Designing a minibinder against the FeS cluster biogenesis domain-containing protein

Target sequence: MAVELTEAAAKQVRELKRAQNLPENVFLRMGVKGGGCSGLSYSLEFDSEIGTHDKEFEIDGIRVVVDKKSYLYLNGTTLDYVQQGLTGGFTFLNPSAKSSCGCGTSFSA

Starting design: GPPRKRFYPKLRPDGKVKFEMYDPRKLSKEELRELIRNFERIAELAREDPERYERIFMSSERDVEEYIRYLRRLLAQ

Folding the sequences together gives this model.
Amino acid sequence: MAVELTEAAAKQVRELKRAQNLPENVFLRMGVKGGGCSGLSYSLEFDSEIGTHDKEFEIDGIRVVVDKKSYLYLNGTTLDYVQQGLTGGFTFLNPSAKSSCGCGTSFSA
Amino acid sequence: GPPRKRFYPKLRPDGKVKFEMYDPRKLSKEELRELIRNFERIAELAREDPERYERIFMSSERDVEEYIRYLRRLLAQ
């Protein structure tokens, strides 16, 4: 598999590039760090420099770059964008209960 | 209710924005203080130029302030 973007996510990536006046050659970098007791931290940022161990994808006209180590965690994920009123946010599509990590969206004990 | 799992804006030193997804309940007190300072700066920008910065941050100034209050509650524990 690979990394996927929904149509909503791809559209929002283009909007962010436009809103920030970013050059055409700027791509979306997805990263993961952590994995110890603190759990995983995921990142999205715009970048223009390719490293030796980067994997490149083109999804709906968006260049997406993921380093080899991050790809171990991101392979098979889908990035989505959800807007509720005036607040929007990228999220992962279908963080299925069967496959999702222990990072829930609830504080319930 | 608890905050939904999503990517949140973070200001880089070069003035660009990145987005991060993390569990704030697992952050150290030092990390929480840094995160609160990040969102205080974001709220300030959104107050000064809402048309530009609410688009970039994908969040209203009010929602950022609400998140700051949540982070401060975690810090106080």

All structures and binding outcomes described here were computed, and none was measured.

1. The first round put aspartate in place of Glu20, on the binder's second strand, and the variant scored far below the starting design. Both side chains only grazed the target's Tyr42 and Ser43, but the binder shifted and its Arg55 lost contact with the target's Ala19. The local contacts did not explain why shortening the side chain by one carbon cost so much.

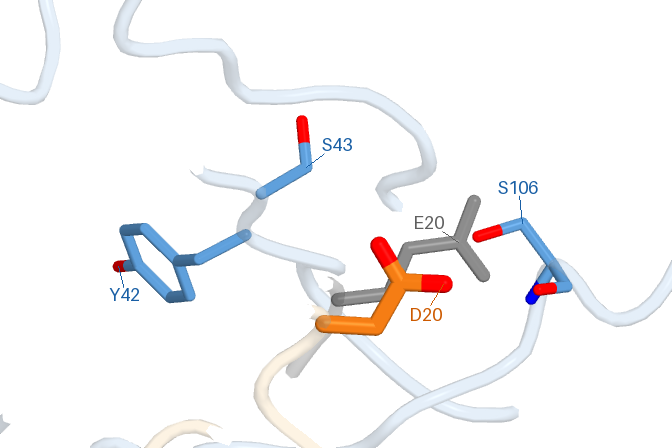
Aspartate in place of Glu20 near target Tyr42, Ser43 and Ser106, with the old side chain gray, the new one orange and target residues blue. Only one of the repeated predictions is pictured each time, with dashes for its possible hydrogen bonds; only those that persist from model to model count as bonds in the text.

2. With glycine in place of Phe7, in a binder loop, predicted binding was much worse. The phenylalanine had nestled against the target's Tyr42, Ser43, Leu44, Leu79, Phe90, Thr91 and Phe92, sharing a backbone hydrogen bond with Phe90. The variant could not be placed reliably, probably because glycine left this largely hydrophobic site empty and loosened the loop.

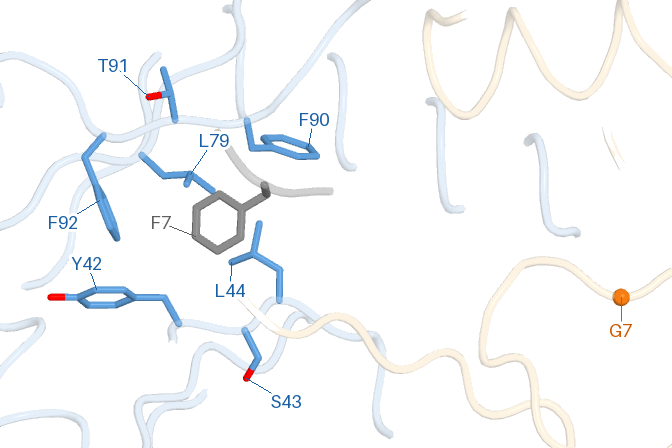
Glycine in place of Phe7, laid onto the earlier pose, with target Tyr42, Leu44, Leu79, Phe90 and Phe92.

3. Three substitutions came together: leucine in place of Pro2 and lysine in place of Arg6, both in loop, and isoleucine in place of Met21 on the second strand. The variant scored far below the working design, still the starting sequence. Pro2 had made no consistent contact, while Arg6 had hydrogen-bonded to the backbone of the target's Gly88. Met21 had paired its backbone with the target's Tyr42 and leaned on Tyr42 and Phe92. Branched isoleucine might have suited those rings less than flexible methionine, but no dependable pose emerged and the substitutions could not be separated.

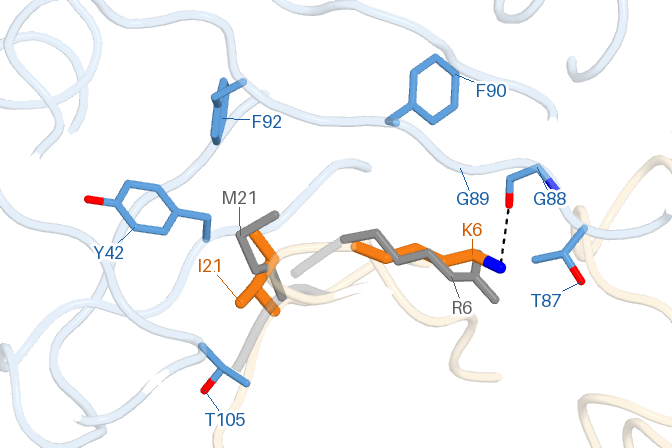
Isoleucine in place of Met21 and lysine in place of Arg6, with target Tyr42, Gly88, Phe90 and Phe92.

4. Glutamate in place of Arg6 was predicted to bind far worse. The hydrogen bond to the target's Gly88 disappeared, and the glutamate merely brushed Gly89 and Phe90. A carboxylate cannot donate a hydrogen bond to a backbone carbonyl, and the reversed charge may have been unwelcome near those oxygens.

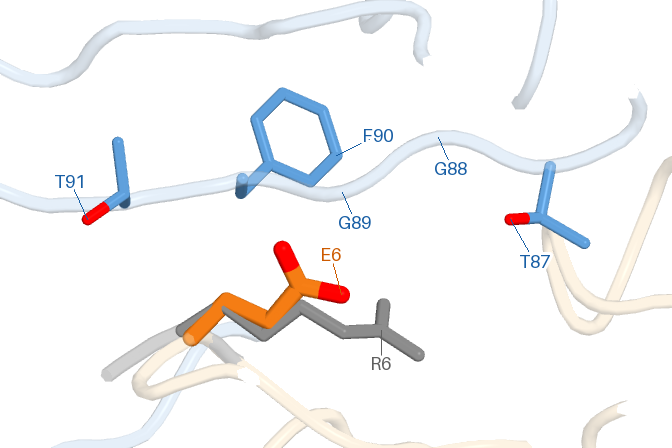
Glutamate in place of Arg6, beside the target stretch from Thr87 to Thr91.

5. Alanine in place of Val17, on the second strand, scored well below the working design. The valine had made only glancing contact with the target's Gln20, yet without it the binder's placement became uncertain. So faint a contact could hardly account for this, but valine favors strands and may have supported the binder's own fold.

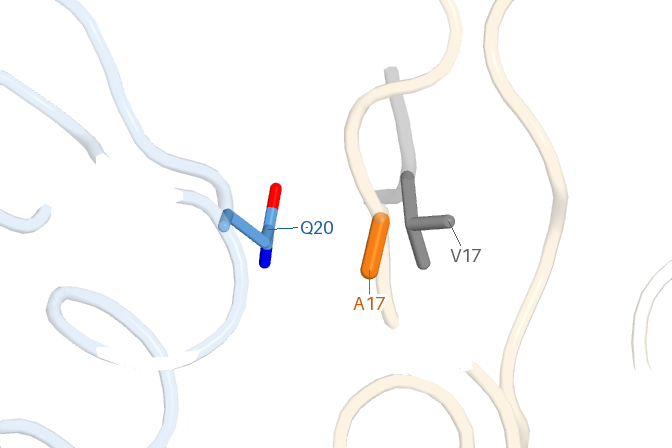
Alanine in place of Val17, near target Gln20.

6. This round combined valine in place of Arg12 on the first strand, alanine in place of Lys26 in a loop, and asparagine in place of Ile56 on the second helix. Predicted binding was far worse. Arg12 had formed a salt bridge with the target's Glu45, Lys26 had rested on Ser38, and Ile56 had lain against Ala19 and Gln20 of a target helix. The variant found no reliable pose. Putting a polar amide where isoleucine had met that helix was one plausible cause, though it was not tested alone.

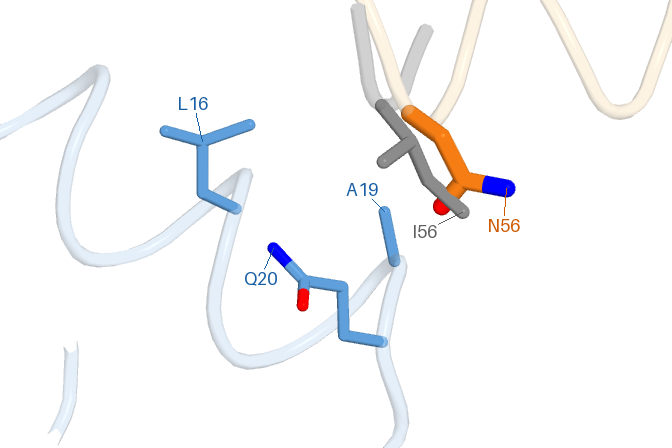
Asparagine in place of Ile56, laid onto the earlier pose, with target Leu16, Ala19 and Gln20.

7. Glutamine in place of Phe19, on the second strand, left the design scoring far below the working one. Phe19 had set its ring against the target's Leu16 and paired its backbone with Leu44. Glutamine could in principle keep that pairing, so the uncertain placement of the variant suggested that the aromatic ring mattered.

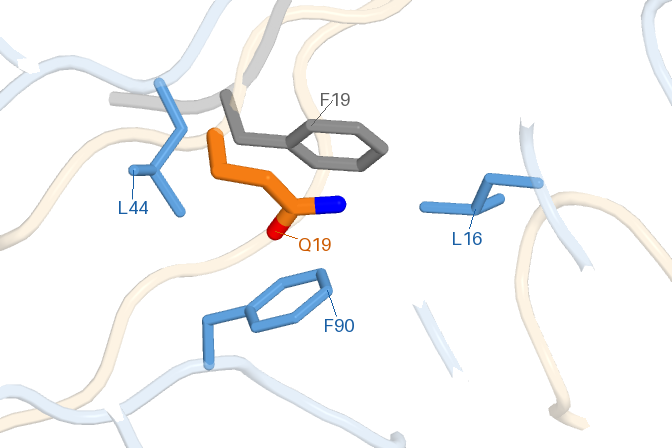
Glutamine in place of Phe19, with target Leu16, Leu44 and Phe90.

8. Tryptophan in place of Ser59, in the loop after the second helix, was predicted to bind worse. Where serine had just skimmed the target's Thr87, tryptophan lay against it and hydrogen-bonded to the backbone of Gly88. The binder's Arg6 meanwhile lost its own bond to Gly88, so the bulky ring may have crowded this site.

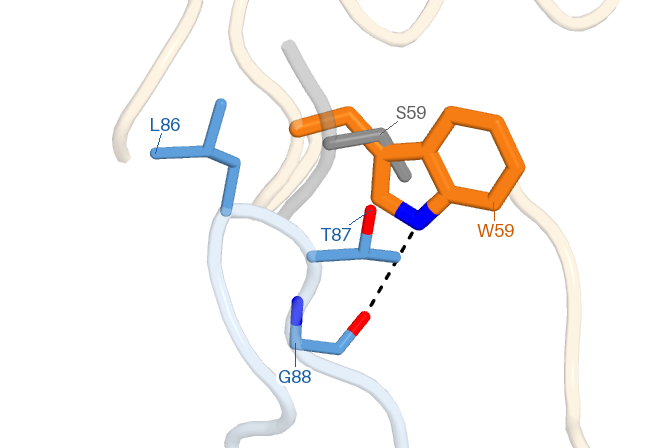
Tryptophan in place of Ser59, with target Leu86, Thr87 and Gly88.

9. Valine in place of Asp63, on the third helix, scored below the working design. Aspartate had sat against the target's Thr87, which valine scarcely reached. A branched, nonpolar side chain probably suited both this polar spot and the helix less well.

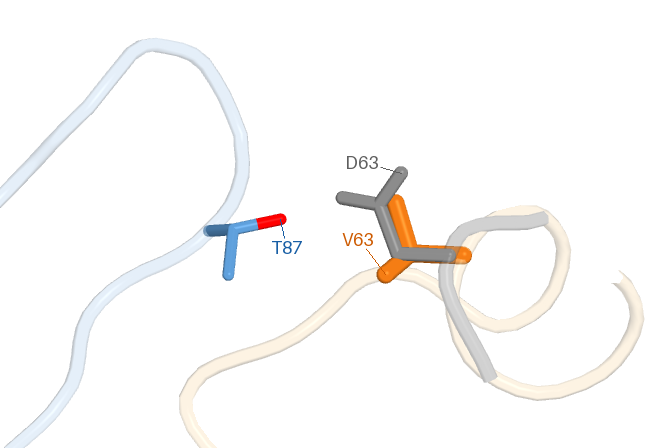
Valine in place of Asp63, beside target Thr87.

10. With tryptophan in place of Phe7, the design was predicted to bind far worse. The phenylalanine's seat among the target's Tyr42, Leu44, Leu79, Phe90 and Phe92 gave way to an uncertain pose. Taken with the glycine result, this suggested a site that needed filling but could not readily take a double ring.

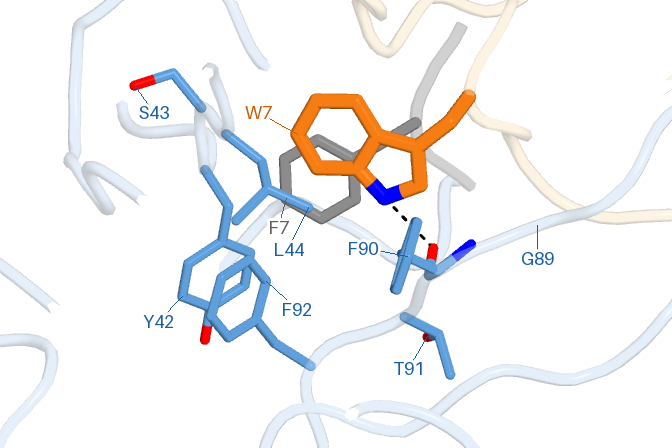
Tryptophan in place of Phe7, with target Tyr42, Leu44, Phe90 and Phe92.

11. Threonine in place of Lys5 and serine in place of Met58, both in loops, came with leucine in place of Tyr70 on the third helix. Together they scored far below the working design. The backbone of Lys5 had hydrogen-bonded to the target's Thr91, and Tyr70 had made no regular contact. Met58 had reached the target's Gln12, Leu16, Tyr81, Gly88 and Phe90, with a backbone bond to Gly88. The variant had no trustworthy placement. Serine was probably too small and polar to replace methionine, although the other substitutions could have contributed.

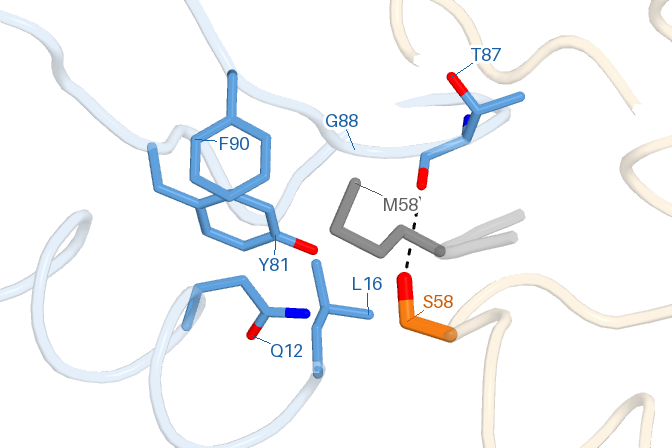
Serine in place of Met58, with target Gln12, Leu16, Tyr81, Gly88 and Phe90.

12. Glutamate in place of Asp63 scored about level with the working design and was not kept. The longer side chain traded contact with the target's Thr87 for contact with Leu86. Set beside the valine result, this implied that polar or acidic character mattered more here than exact length.

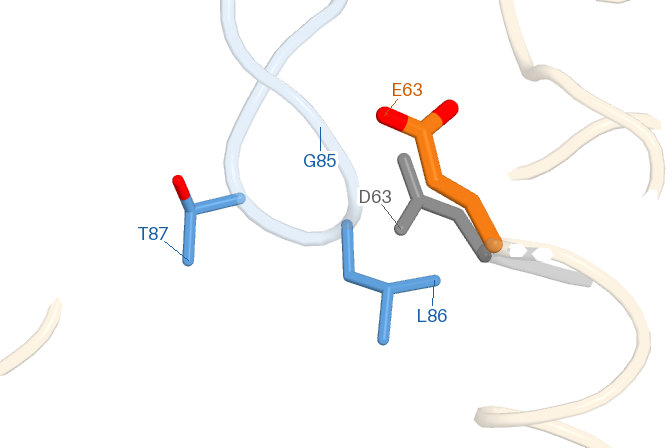
Glutamate in place of Asp63, with target Gly85, Leu86 and Thr87.

13. Tyrosine in place of Phe19 was predicted to bind better and entered the working design. It preserved the contact with the target's Leu16 and the backbone pairing with Leu44, while also lying against Leu44 and hydrogen-bonding to Gln20. Unlike glutamine, tyrosine offered a polar group without giving up the ring, which likely explained the gain.

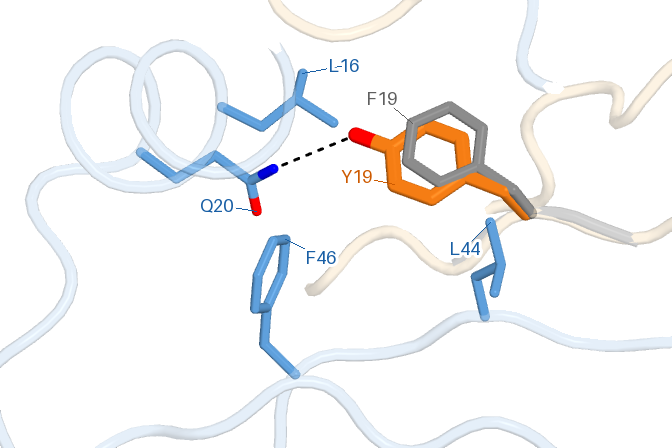
Tyrosine in place of Phe19, with target Leu16, Gln20, Leu44 and Phe46.

14. Lysine in place of Arg6, now on its own, scored above the working design and was carried forward. In the Tyr19 background, arginine had only grazed the target from Thr87 to Phe90. Lysine hydrogen-bonded to the backbone of Gly88 and settled against Gly89, perhaps because its slimmer tip fitted more easily while keeping the positive charge. The drop in round 3 therefore probably owed more to the other two substitutions.

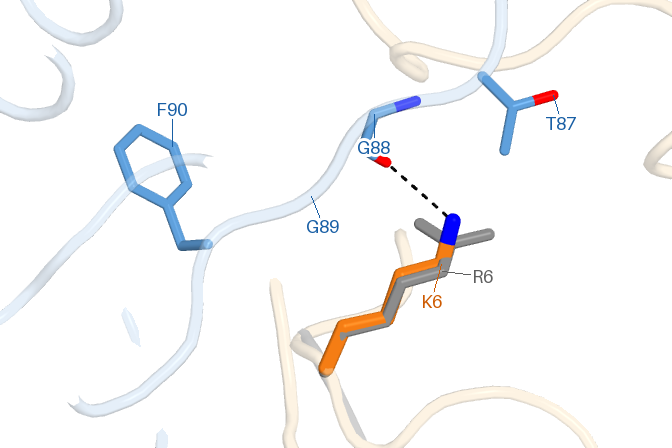
Lysine in place of Arg6, beside the target stretch from Thr87 to Phe90.

15. Tryptophan in place of Ser59 was tried on the updated working design, and predicted binding was much worse. Serine had made no lasting contact here, and tryptophan only brushed the target's Gly88. The binder shifted and its Lys6 lost the bond to Gly88, which echoed round 8 and again suggested too much bulk.

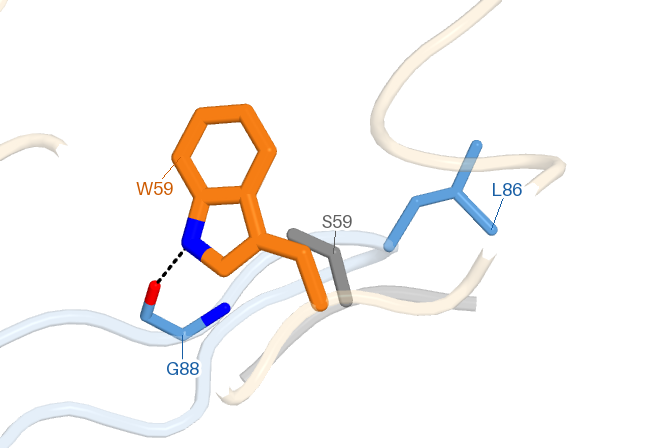
Tryptophan in place of Ser59, with target Leu86 and Gly88.

16. This round brought asparagine in place of Lys5, glutamate in place of Arg12 and threonine in place of Ser60, a loop residue. The combination scored above the working design, and all three were kept. Asn5 hydrogen-bonded to the backbone of the target's Phe92, where the backbone of Lys5 had bonded to Thr91. Thr60, a methyl group larger than serine, gained a contact with the target's Leu86. Glu12 gave up the salt bridge to the target's Glu45, and Lys6 lost its bond to Gly88. Neither interaction was evidently essential, but no single substitution could be credited with the gain.

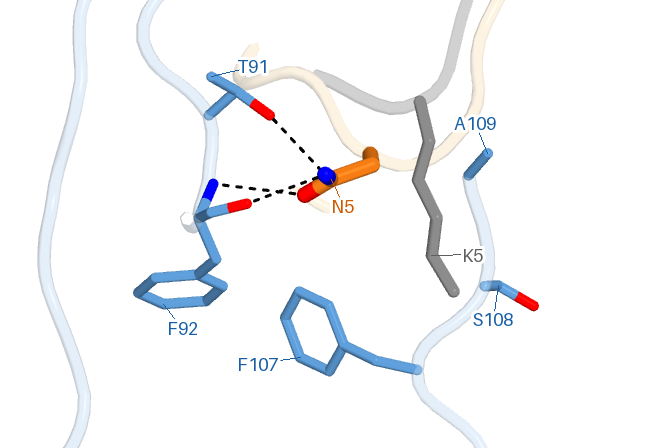
Asparagine in place of Lys5, with target Thr91, Phe92, Phe107, Ser108 and Ala109.

The best design overall came from round 16 and carried Asn5, Lys6, Glu12, Tyr19 and Thr60. It was predicted to bind far better than the starting design, with a confidently modelled interface.

Final design: GPPRNKFYPKLEPDGKVKYEMYDPRKLSKEELRELIRNFERIAELAREDPERYERIFMSTERDVEEYIRYLRRLLAQ

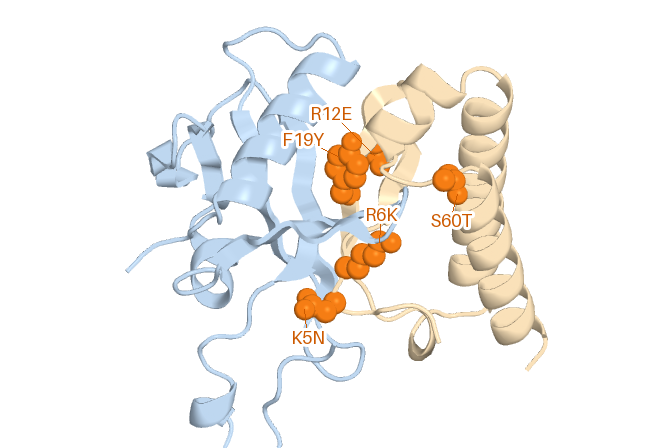
The final complex, with the target pale blue, the binder pale orange and side chains that differ from the start as orange spheres.

The predictions favored a binder that paired its backbone with the target's Tyr42, Leu44, Gly88 and Phe90 and covered the hydrophobic surface around them. Binder position 7 did best with phenylalanine, among the target's Tyr42, Leu44, Leu79, Phe90 and Phe92. Position 19 preferred tyrosine, with its ring on the target's Leu16 and Leu44 and its hydroxyl toward Gln20. The binder's Met21, Ile56 and Met58 supplied further nonpolar contact, and its Arg55 formed a salt bridge with the target's Glu15, though none of these was varied alone.

Around the target's Leu86 to Gly89, the predictions favored lysine at binder position 6, a small residue at 59 and an acidic one at 63, where aspartate ended up hydrogen-bonded to Thr87. Asn5, Glu12 and Thr60 were supported only as a set. The changes to avoid were emptying or enlarging position 7, removing the ring at 19, and placing glutamate at 6, tryptophan at 59 or valine at 63. Shortening the binder's Val17 or Glu20 was also predicted to be costly, although both made little contact with the target.